Engineer: The target is a hydrolase family 17 protein from the banana *Musa troglodytarum*, possibly only one domain of it: MDFFSKIGSPFYINAYPFLAYKSDPDHIDNNYALFRSNAGIHDAKTGLHYDNMFDAQIDAVYAALEATGYGKMEVRVSETGWASGGDENQAGATVQNARTYNFNLRKRLFKKKGTPRRHDGQRWWSRLIFCFV
The starting binder is an antibody Fv, VH then VL: VH: QVQLVQSGAEVKKPGSSVKVSCKASGGTFSNLEISWVRQAPGQGLEWMGRIYPLLGIPNYAQKFQGRVTITADESTSTAYMELSSLRSEDTAVYYCASHNFLLPLGPRGFDIWGQGTMVTVSS VL: DIQMTQSPSSLSASVGDRVTITCRASQGVSYYLAWYQQKPGKAPKLLIYDADSLETGVPSRFSGSGSGTDFTFTISSLQPEDIATYYCQQSYSTPLTFGGGTKVEIK

Modelled complex:
Amino acid sequence: MDFFSKIGSPFYINAYPFLAYKSDPDHIDNNYALFRSNAGIHDAKTGLHYDNMFDAQIDAVYAALEATGYGKMEVRVSETGWASGGDENQAGATVQNARTYNFNLRKRLFKKKGTPRRHDGQRWWSRLIFCFV
Amino acid sequence: QVQLVQSGAEVKKPGSSVKVSCKASGGTFSNLEISWVRQAPGQGLEWMGRIYPLLGIPNYAQKFQGRVTITADESTSTAYMELSSLRSEDTAVYYCASHNFLLPLGPRGFDIWGQGTMVTVSS
Amino acid sequence: DIQMTQSPSSLSASVGDRVTITCRASQGVSYYLAWYQQKPGKAPKLLIYDADSLETGVPSRFSGSGSGTDFTFTISSLQPEDIATYYCQQSYSTPLTFGGGTKVEIK
Repeated sequence: MDFFSKIGSPFYINAYPFLAYKSDPDHIDNNYALFRSNAGIHDAKTGLHYDNMFDAQIDAVYAALEATGYGKMEVRVSETGWASGGDENQAGATVQNARTYNFNLRKRLFKKKGTPRRHDGQRWWSRLIFCFV
Repeated sequence: QVQLVQSGAEVKKPGSSVKVSCKASGGTFSNLEISWVRQAPGQGLEWMGRIYPLLGIPNYAQKFQGRVTITADESTSTAYMELSSLRSEDTAVYYCASHNFLLPLGPRGFDIWGQGTMVTVSS
Repeated sequence: DIQMTQSPSSLSASVGDRVTITCRASQGVSYYLAWYQQKPGKAPKLLIYDADSLETGVPSRFSGSGSGTDFTFTISSLQPEDIATYYCQQSYSTPLTFGGGTKVEIK
């Protein structure tokens, strides 16, 4: 089944700020990945400001859809999470960080605010699958 | 770290097609934006188009619209560029180049390049 | 399409000289400009992204500046290994476009 057969339905992605943080913990702000207070990232091309990585990852997919002619397609997150432990090579994988991520994500979803690119009446959150250890 | 490895050099006749592969390893293929850039001998760099493997949607530069097809295969972590109706002017080195578009703190330029594939079009 | 006009097309300089290359966009590209180094027979190498951000592992003698339409790339003290062709590239809008290149040689 190709992408064109999915037009008119939501596009589901897995979004993992944890995996981004783990891949480069020395240069990725832990606070930005965990929805905590931080300086954020300003996207001069769009004029949008991002105070967390989760929204930025979703909006990167929206930007790619717009650039390819599918800007009206809804994006939904089917899977996200933060590892609470595991192998010794999992930077940032702690019970505290997993709890922080889950709490801040839930708080954000209850607000139904959406992302900077899809704000005000165009918020599209439907279903999340959490992966915790 | 992501690496891009391309298929080998090809010699083609005018009017035929060429399909160049670009295999990604060492990262998550669906997080990449993959572009194709060519360089004729002694000339500059020319962007041909791109694909977001996550979406399976390509964009093409207008110059190549109708002759180029860019595809991606998630199961093999491989992107392809096919150029049809080849002319002698299509003799060039063809590069795949990428960046991770889901890392907004990362570089916005092509920080990862394949080694290049020489395509020679001659009769 | 956004045309990238790069100058000079070639230059020769001595080891230790300051080298400056300019790149002008036909439309504003904000900070979405990259600089690449290409040595003969090799793929281009990213040196600078977002107009002025140095890529990891790139020597500090390389720098970039500018925004909008006018951009500058500088090698503060030219080294023998800097013999290459340098390209600017905008990523503000598709099609992504490159400058015509600047060939840098040692006198």
Where does it sit?

Analyst: VH covers a largely greasy patch: F3, F11 and the helix residues A20, A56, A60, A64, L65 and T68. VL sits beside it, near D43, A44 and K45. Residues are numbered straight along each chain. Everything here is computed, not measured: models generated the interfaces, and scoring them gave the predicted binding effects.

Engineer: Step 1 is VH L54P, in CDR-H2. Is this variant a weaker or stronger partner for the target?

Analyst: Much weaker, the prediction says, so the parent stays. L54 packs against target F11. With P54, the model finds no reliable placement for the loop's new residue. Proline is more rigid and offers less greasy surface than leucine, which probably hurts here.

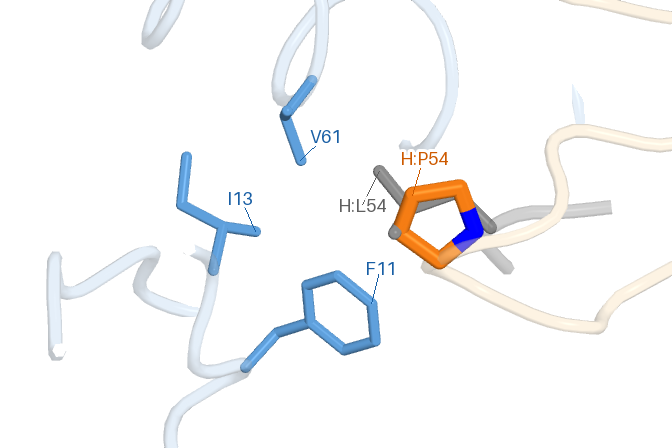
VH L54P near target F11, I13 and V61, with the old side chain gray, the new one orange and the target blue. Each close-up shows one of several predicted models, with close polar atoms joined by dashes; the discussion ignores those that don't recur across predictions.

Engineer: Step 2 is VH L103Y/VL E55H, in CDR-H3 and CDR-L2. Does the pair tighten or loosen the modelled complex?

Analyst: It tightens the complex, and the double mutant becomes the parent. Y103 still packs on target A20, as L103 did, while position 55 of VL has no steady contact before or after. Elsewhere, VH N59 loses its H-bond to the backbone of A67, and VH L105 loses I28. These contacts don't explain the gain, and the two mutations aren't separated.

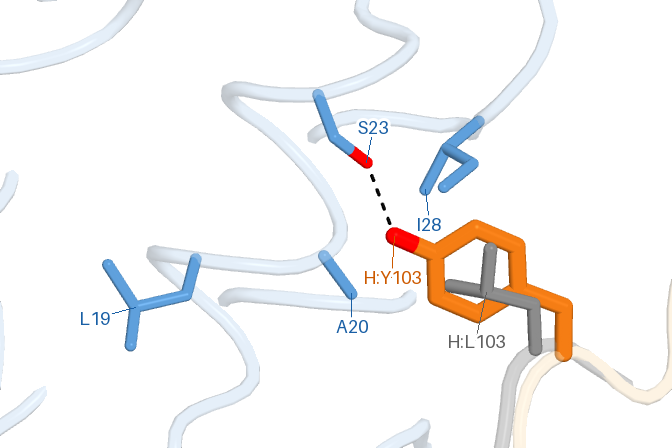
VH L103Y near target L19, A20, S23 and I28.

Engineer: Step 3 is VH L55I/VH L105A/VL Y92G, in CDR-H2, CDR-H3 and CDR-L3. What's the binding outcome?

Analyst: A predicted reduction; the parent stays. I55 keeps target A64 and L65 but trades F11 for F3. A105 only grazes I41, where L105 packed. G92 loses the backbone H-bond that Y92 made to K45. Alanine and glycine offer little side-chain surface, which may contribute, but the three mutations can't be ranked.

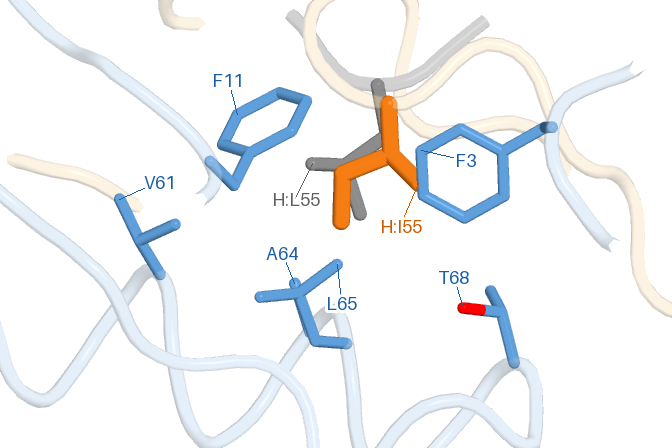
VH L55I near target F3, F11, V61, A64, L65 and T68.

Engineer: VL Y32A in CDR-L1 for step 4: good idea or bad idea for binding?

Analyst: Good idea; predicted affinity rises, and A32 joins the parent. Y32 packed on target K45 and H-bonded to its backbone; A32 makes no steady contact. In exchange, neighbouring VL Y31 now packs on A44, and the backbone of VL S91 H-bonds to K45. Perhaps the smaller alanine makes room for that rearrangement.

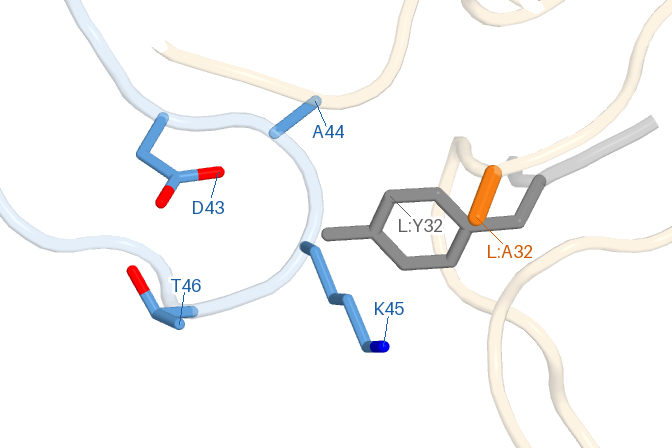
VL Y32A near target D43, A44, K45 and T46.

Engineer: Step 5 is VH Y52D/VH Y103N/VL Y31W, touching CDR-H2, CDR-H3 and CDR-L1. Is this a worse binder than the parent?

Analyst: Yes, much worse by prediction, so the parent stays. In the parent, Y52 packs on target A64 and T68, Y103 on A20, and VL Y31 on A44. None of the replacements gets a trustworthy position in the model. Trading tyrosine for charged aspartate beside an alanine is a plausible cost, but the mutations came together.

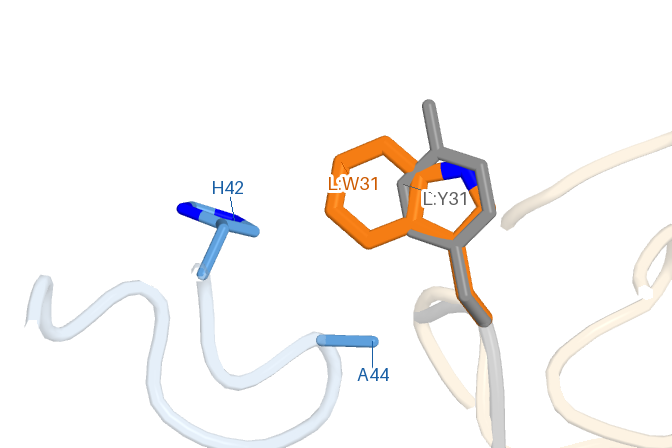
VL Y31W near target H42 and A44, with the variant laid onto the earlier design's pose.

Engineer: Step 6 is VH L105T/VL S53T, in CDR-H3 and CDR-L2. How would you describe its impact on binding?

Analyst: Negligible, most likely, and the parent stays. L105 now packs on target Y50; T105 packs on Y32 and I41 instead. VL position 53 has no steady contact either way. One set of contacts seems to stand in for the other.

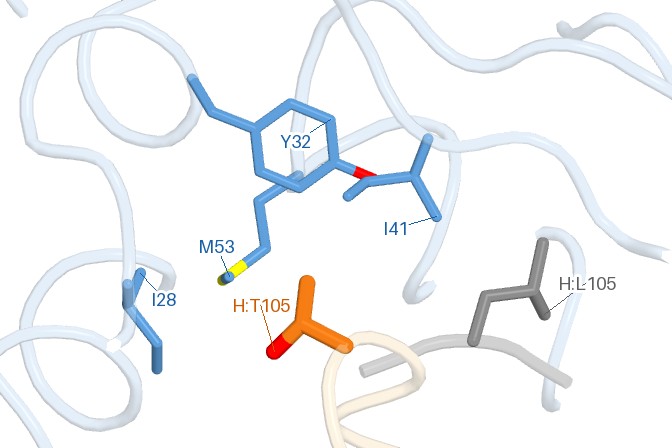
VH L105T near target I28, Y32, I41 and M53, with the old binder laid onto the new pose.

Engineer: Step 7 is VH I57W/VH F101I, in CDR-H2 and CDR-H3. Weaker or stronger partner?

Analyst: Much weaker, it appears from the model; the parent stays. W57 holds target T68 and Y70 but swaps F3 for L65. I101 merely brushes A60, where F101 packed on both A60 and A64. New contacts from L102 to Q57 and Y103 to I28 don't rescue the score. A poorer size match at one or both positions may be the cause.

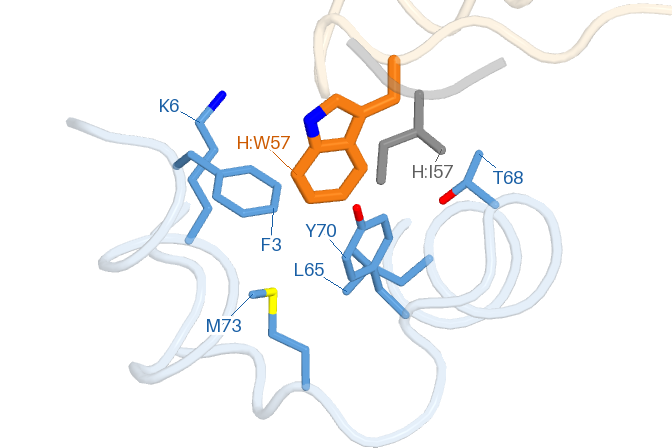
VH I57W near target F3, K6, L65, T68, Y70 and M73.

Engineer: Step 8 is VH Y52D/VH L102I, in CDR-H2 and CDR-H3. Does it tighten or loosen the modelled complex?

Analyst: It loosens it by a wide margin, and the parent stays. Y52 packs on target A64 and T68; L102 makes only light contact with Q57, A60 and V61. Neither new side chain is placed with confidence. Aspartate lacks tyrosine's large aromatic surface, a likely handicap, though L102I isn't ruled out.

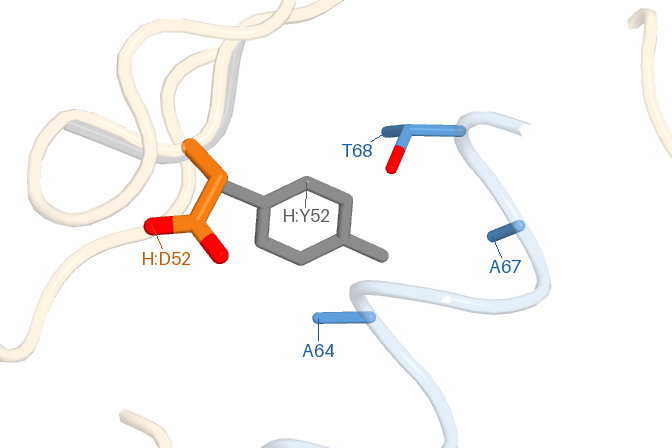
VH Y52D near target A64, A67 and T68, with the variant laid onto the earlier design's pose.

Engineer: Step 9 is VH Y52T/VH L55I, both in CDR-H2. What's the binding outcome?

Analyst: A large predicted reduction; the parent stays. T52 has no steady contact, and I55 keeps target F11 but drops A64 and L65. The whole pose shifts: Y103 leaves A20 for I28, and VL loses its contacts from Y31 to A44 and S91 to K45. New ones from F101 to V61 and L102 to Q57 don't make up for it. Threonine is probably too small to replace tyrosine, but L55I may share the blame.

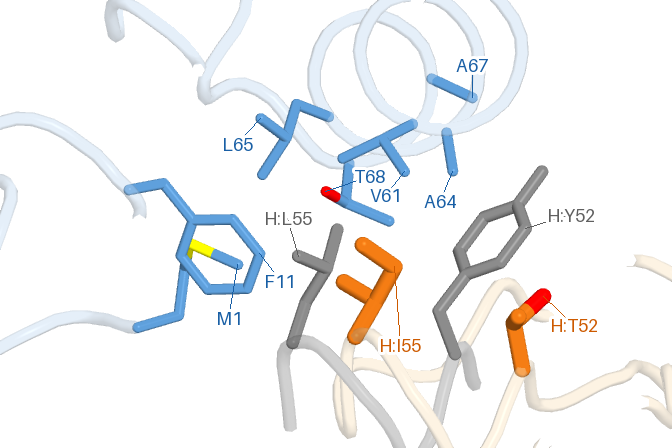
VH L55I and VH Y52T near target M1, F11, V61, A64, L65, A67 and T68.

Engineer: Step 10 is VH Y103D/VH L105F/VL Y31F, in CDR-H3 and CDR-L1. Good idea or bad idea?

Analyst: Neither, really. Predicted binding holds steady, and the parent stays. D103 gives up A20 and sits near target D24, a like charge. F105 spreads over I28, D29, Y32, I41 and M53, while VL F31 keeps A44. The broad aromatic contact may offset the charge clash.

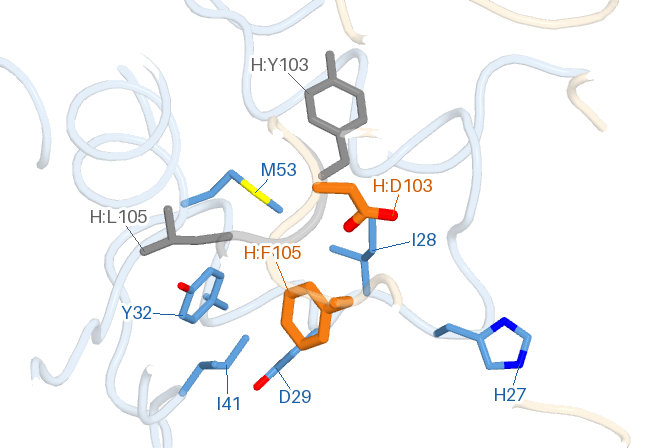
VH L105F and VH Y103D near target H27, I28, D29, Y32, I41 and M53, with the old binder laid onto the new pose.

Engineer: Step 11 is VH I57F/VH F101W/VH P107V, in CDR-H2 and CDR-H3. Is it a worse binder than the parent?

Analyst: Yes, far worse by prediction; the parent stays. I57 packs on target F3, T68 and Y70, and F101 on A60 and A64; P107 has no steady contact. None of the three replacements is placed reliably. The bulkier side chains at 57 and 101 may fit poorly, but nothing isolates either.

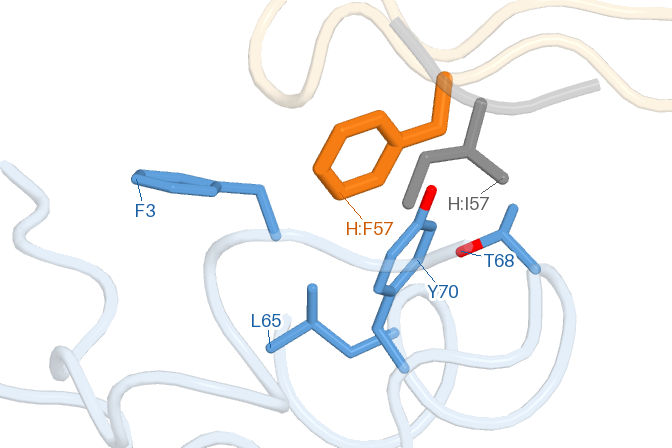
VH I57F near target F3, L65, T68 and Y70.

Engineer: Step 12 is VH L105T/VL S30P/VL T94S, in CDR-H3, CDR-L1 and CDR-L3. How would you describe the impact?

Analyst: Positive, most likely, and all three enter the parent. T105 again trades target Y50 for Y32 and I41. S30 had a side-chain H-bond to the backbone of A44; P30 only skims A44 and K45. VL position 94 touches nothing steadily. The contacts don't explain the gain, and since L105T was neutral alongside S53T, it can't simply take the credit.

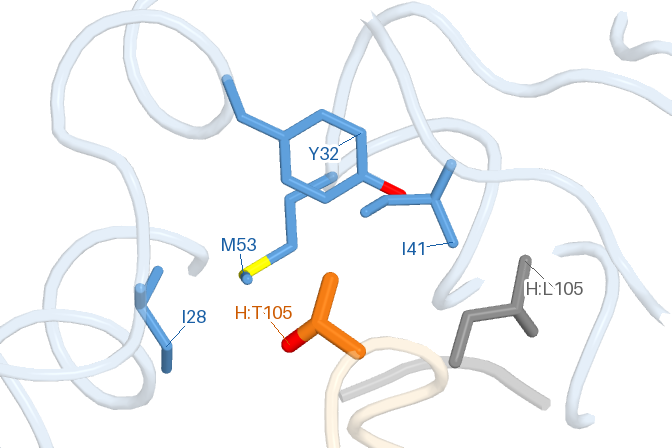
VH L105T near target I28, Y32, I41 and M53, with the old binder laid onto the new pose.

Engineer: Step 13 is VH Y52I alone, in CDR-H2. Weaker or stronger?

Analyst: Much weaker, by prediction; the parent stays. Y52's packing on target A64 and T68 has no dependable substitute in the model. Isoleucine is greasy but has no aromatic ring, so greasiness alone is probably not enough here.

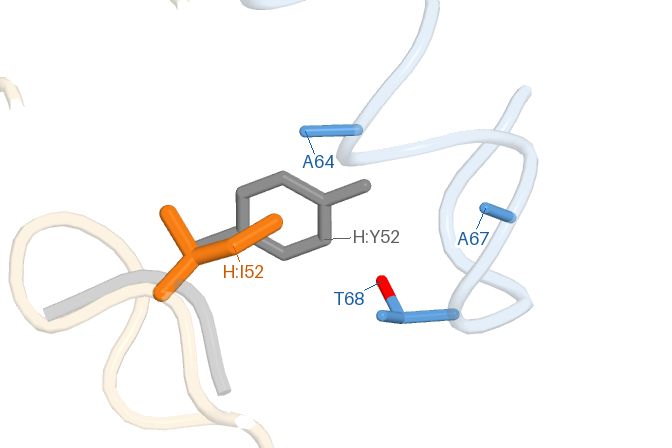
VH Y52I near target A64, A67 and T68.

Engineer: Step 14 is VH P104A, in CDR-H3. Does it tighten or loosen the modelled complex?

Analyst: It tightens it, and A104 is carried forward. P104 packed on target A56; A104 touches nothing steadily. Yet L102 now packs on Q57, Y103 adds L19, and T105 H-bonds to Y32 in place of packing on it. The backbone H-bond from VL S91 to K45 is lost. Alanine is less rigid than proline, which may let the loop settle better.

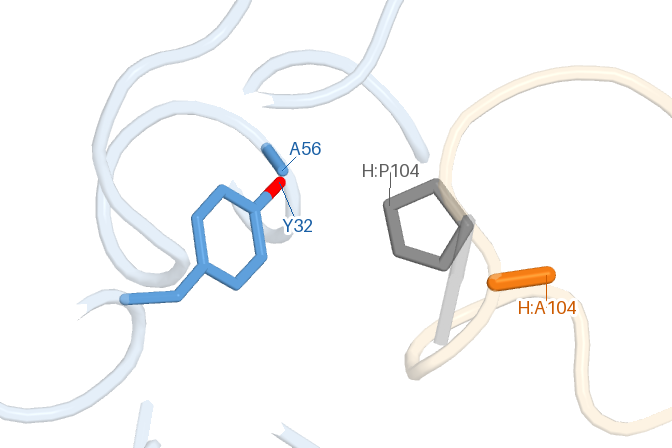
VH P104A near target Y32 and A56.

Engineer: So which design ends up best?

Analyst: The step 14 design, predicted to bind far better than the start: VH: QVQLVQSGAEVKKPGSSVKVSCKASGGTFSNLEISWVRQAPGQGLEWMGRIYPLLGIPNYAQKFQGRVTITADESTSTAYMELSSLRSEDTAVYYCASHNFLYATGPRGFDIWGQGTMVTVSS VL: DIQMTQSPSSLSASVGDRVTITCRASQGVPYALAWYQQKPGKAPKLLIYDADSLHTGVPSRFSGSGSGTDFTFTISSLQPEDIATYYCQQSYSSPLTFGGGTKVEIK

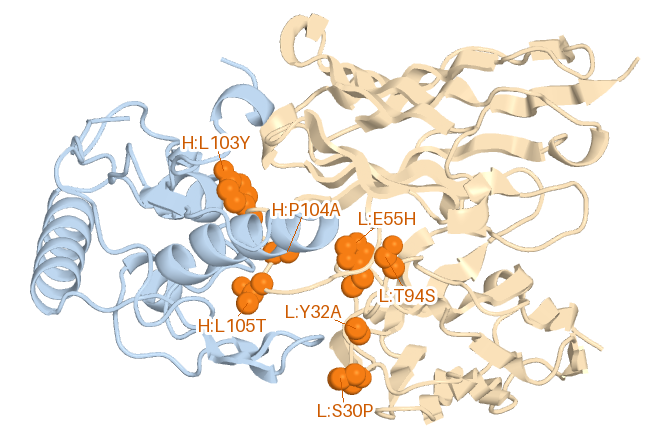
The whole final complex, with the target pale blue, the binder pale orange and the side chains that differ from the start as orange spheres.

Engineer: What does this target want from a binder?

Analyst: The predictions favor a greasy, well-fitted VH surface. Keep tyrosine at VH 52 over target A64 and T68: aspartate, threonine and isoleucine all come with large losses, and isoleucine does so alone. Keep leucine at VH 54 against F11, and avoid proline there. Leucine at 55, isoleucine at 57 and phenylalanine at 101 look worth keeping too, though their replacements failed only in combinations.

Engineer: And the rest of CDR-H3?

Analyst: Tyrosine at 103 suits the A20 area, with some doubt: it arrived with another mutation, and aspartate held even in a combination despite nearby D24. At 104, small alanine beats proline on its own. Position 105 is more forgiving: threonine and phenylalanine are tolerated in combinations, while alanine appears only in a losing one.

Engineer: And VL?

Analyst: Small alanine at 32 is favored over tyrosine, a clean comparison. At 31, an aromatic side chain on A44 works as tyrosine or phenylalanine; tryptophan appears only in a losing trio. Y92, with its backbone H-bond to K45, is best left alone, since glycine there was part of a weaker design.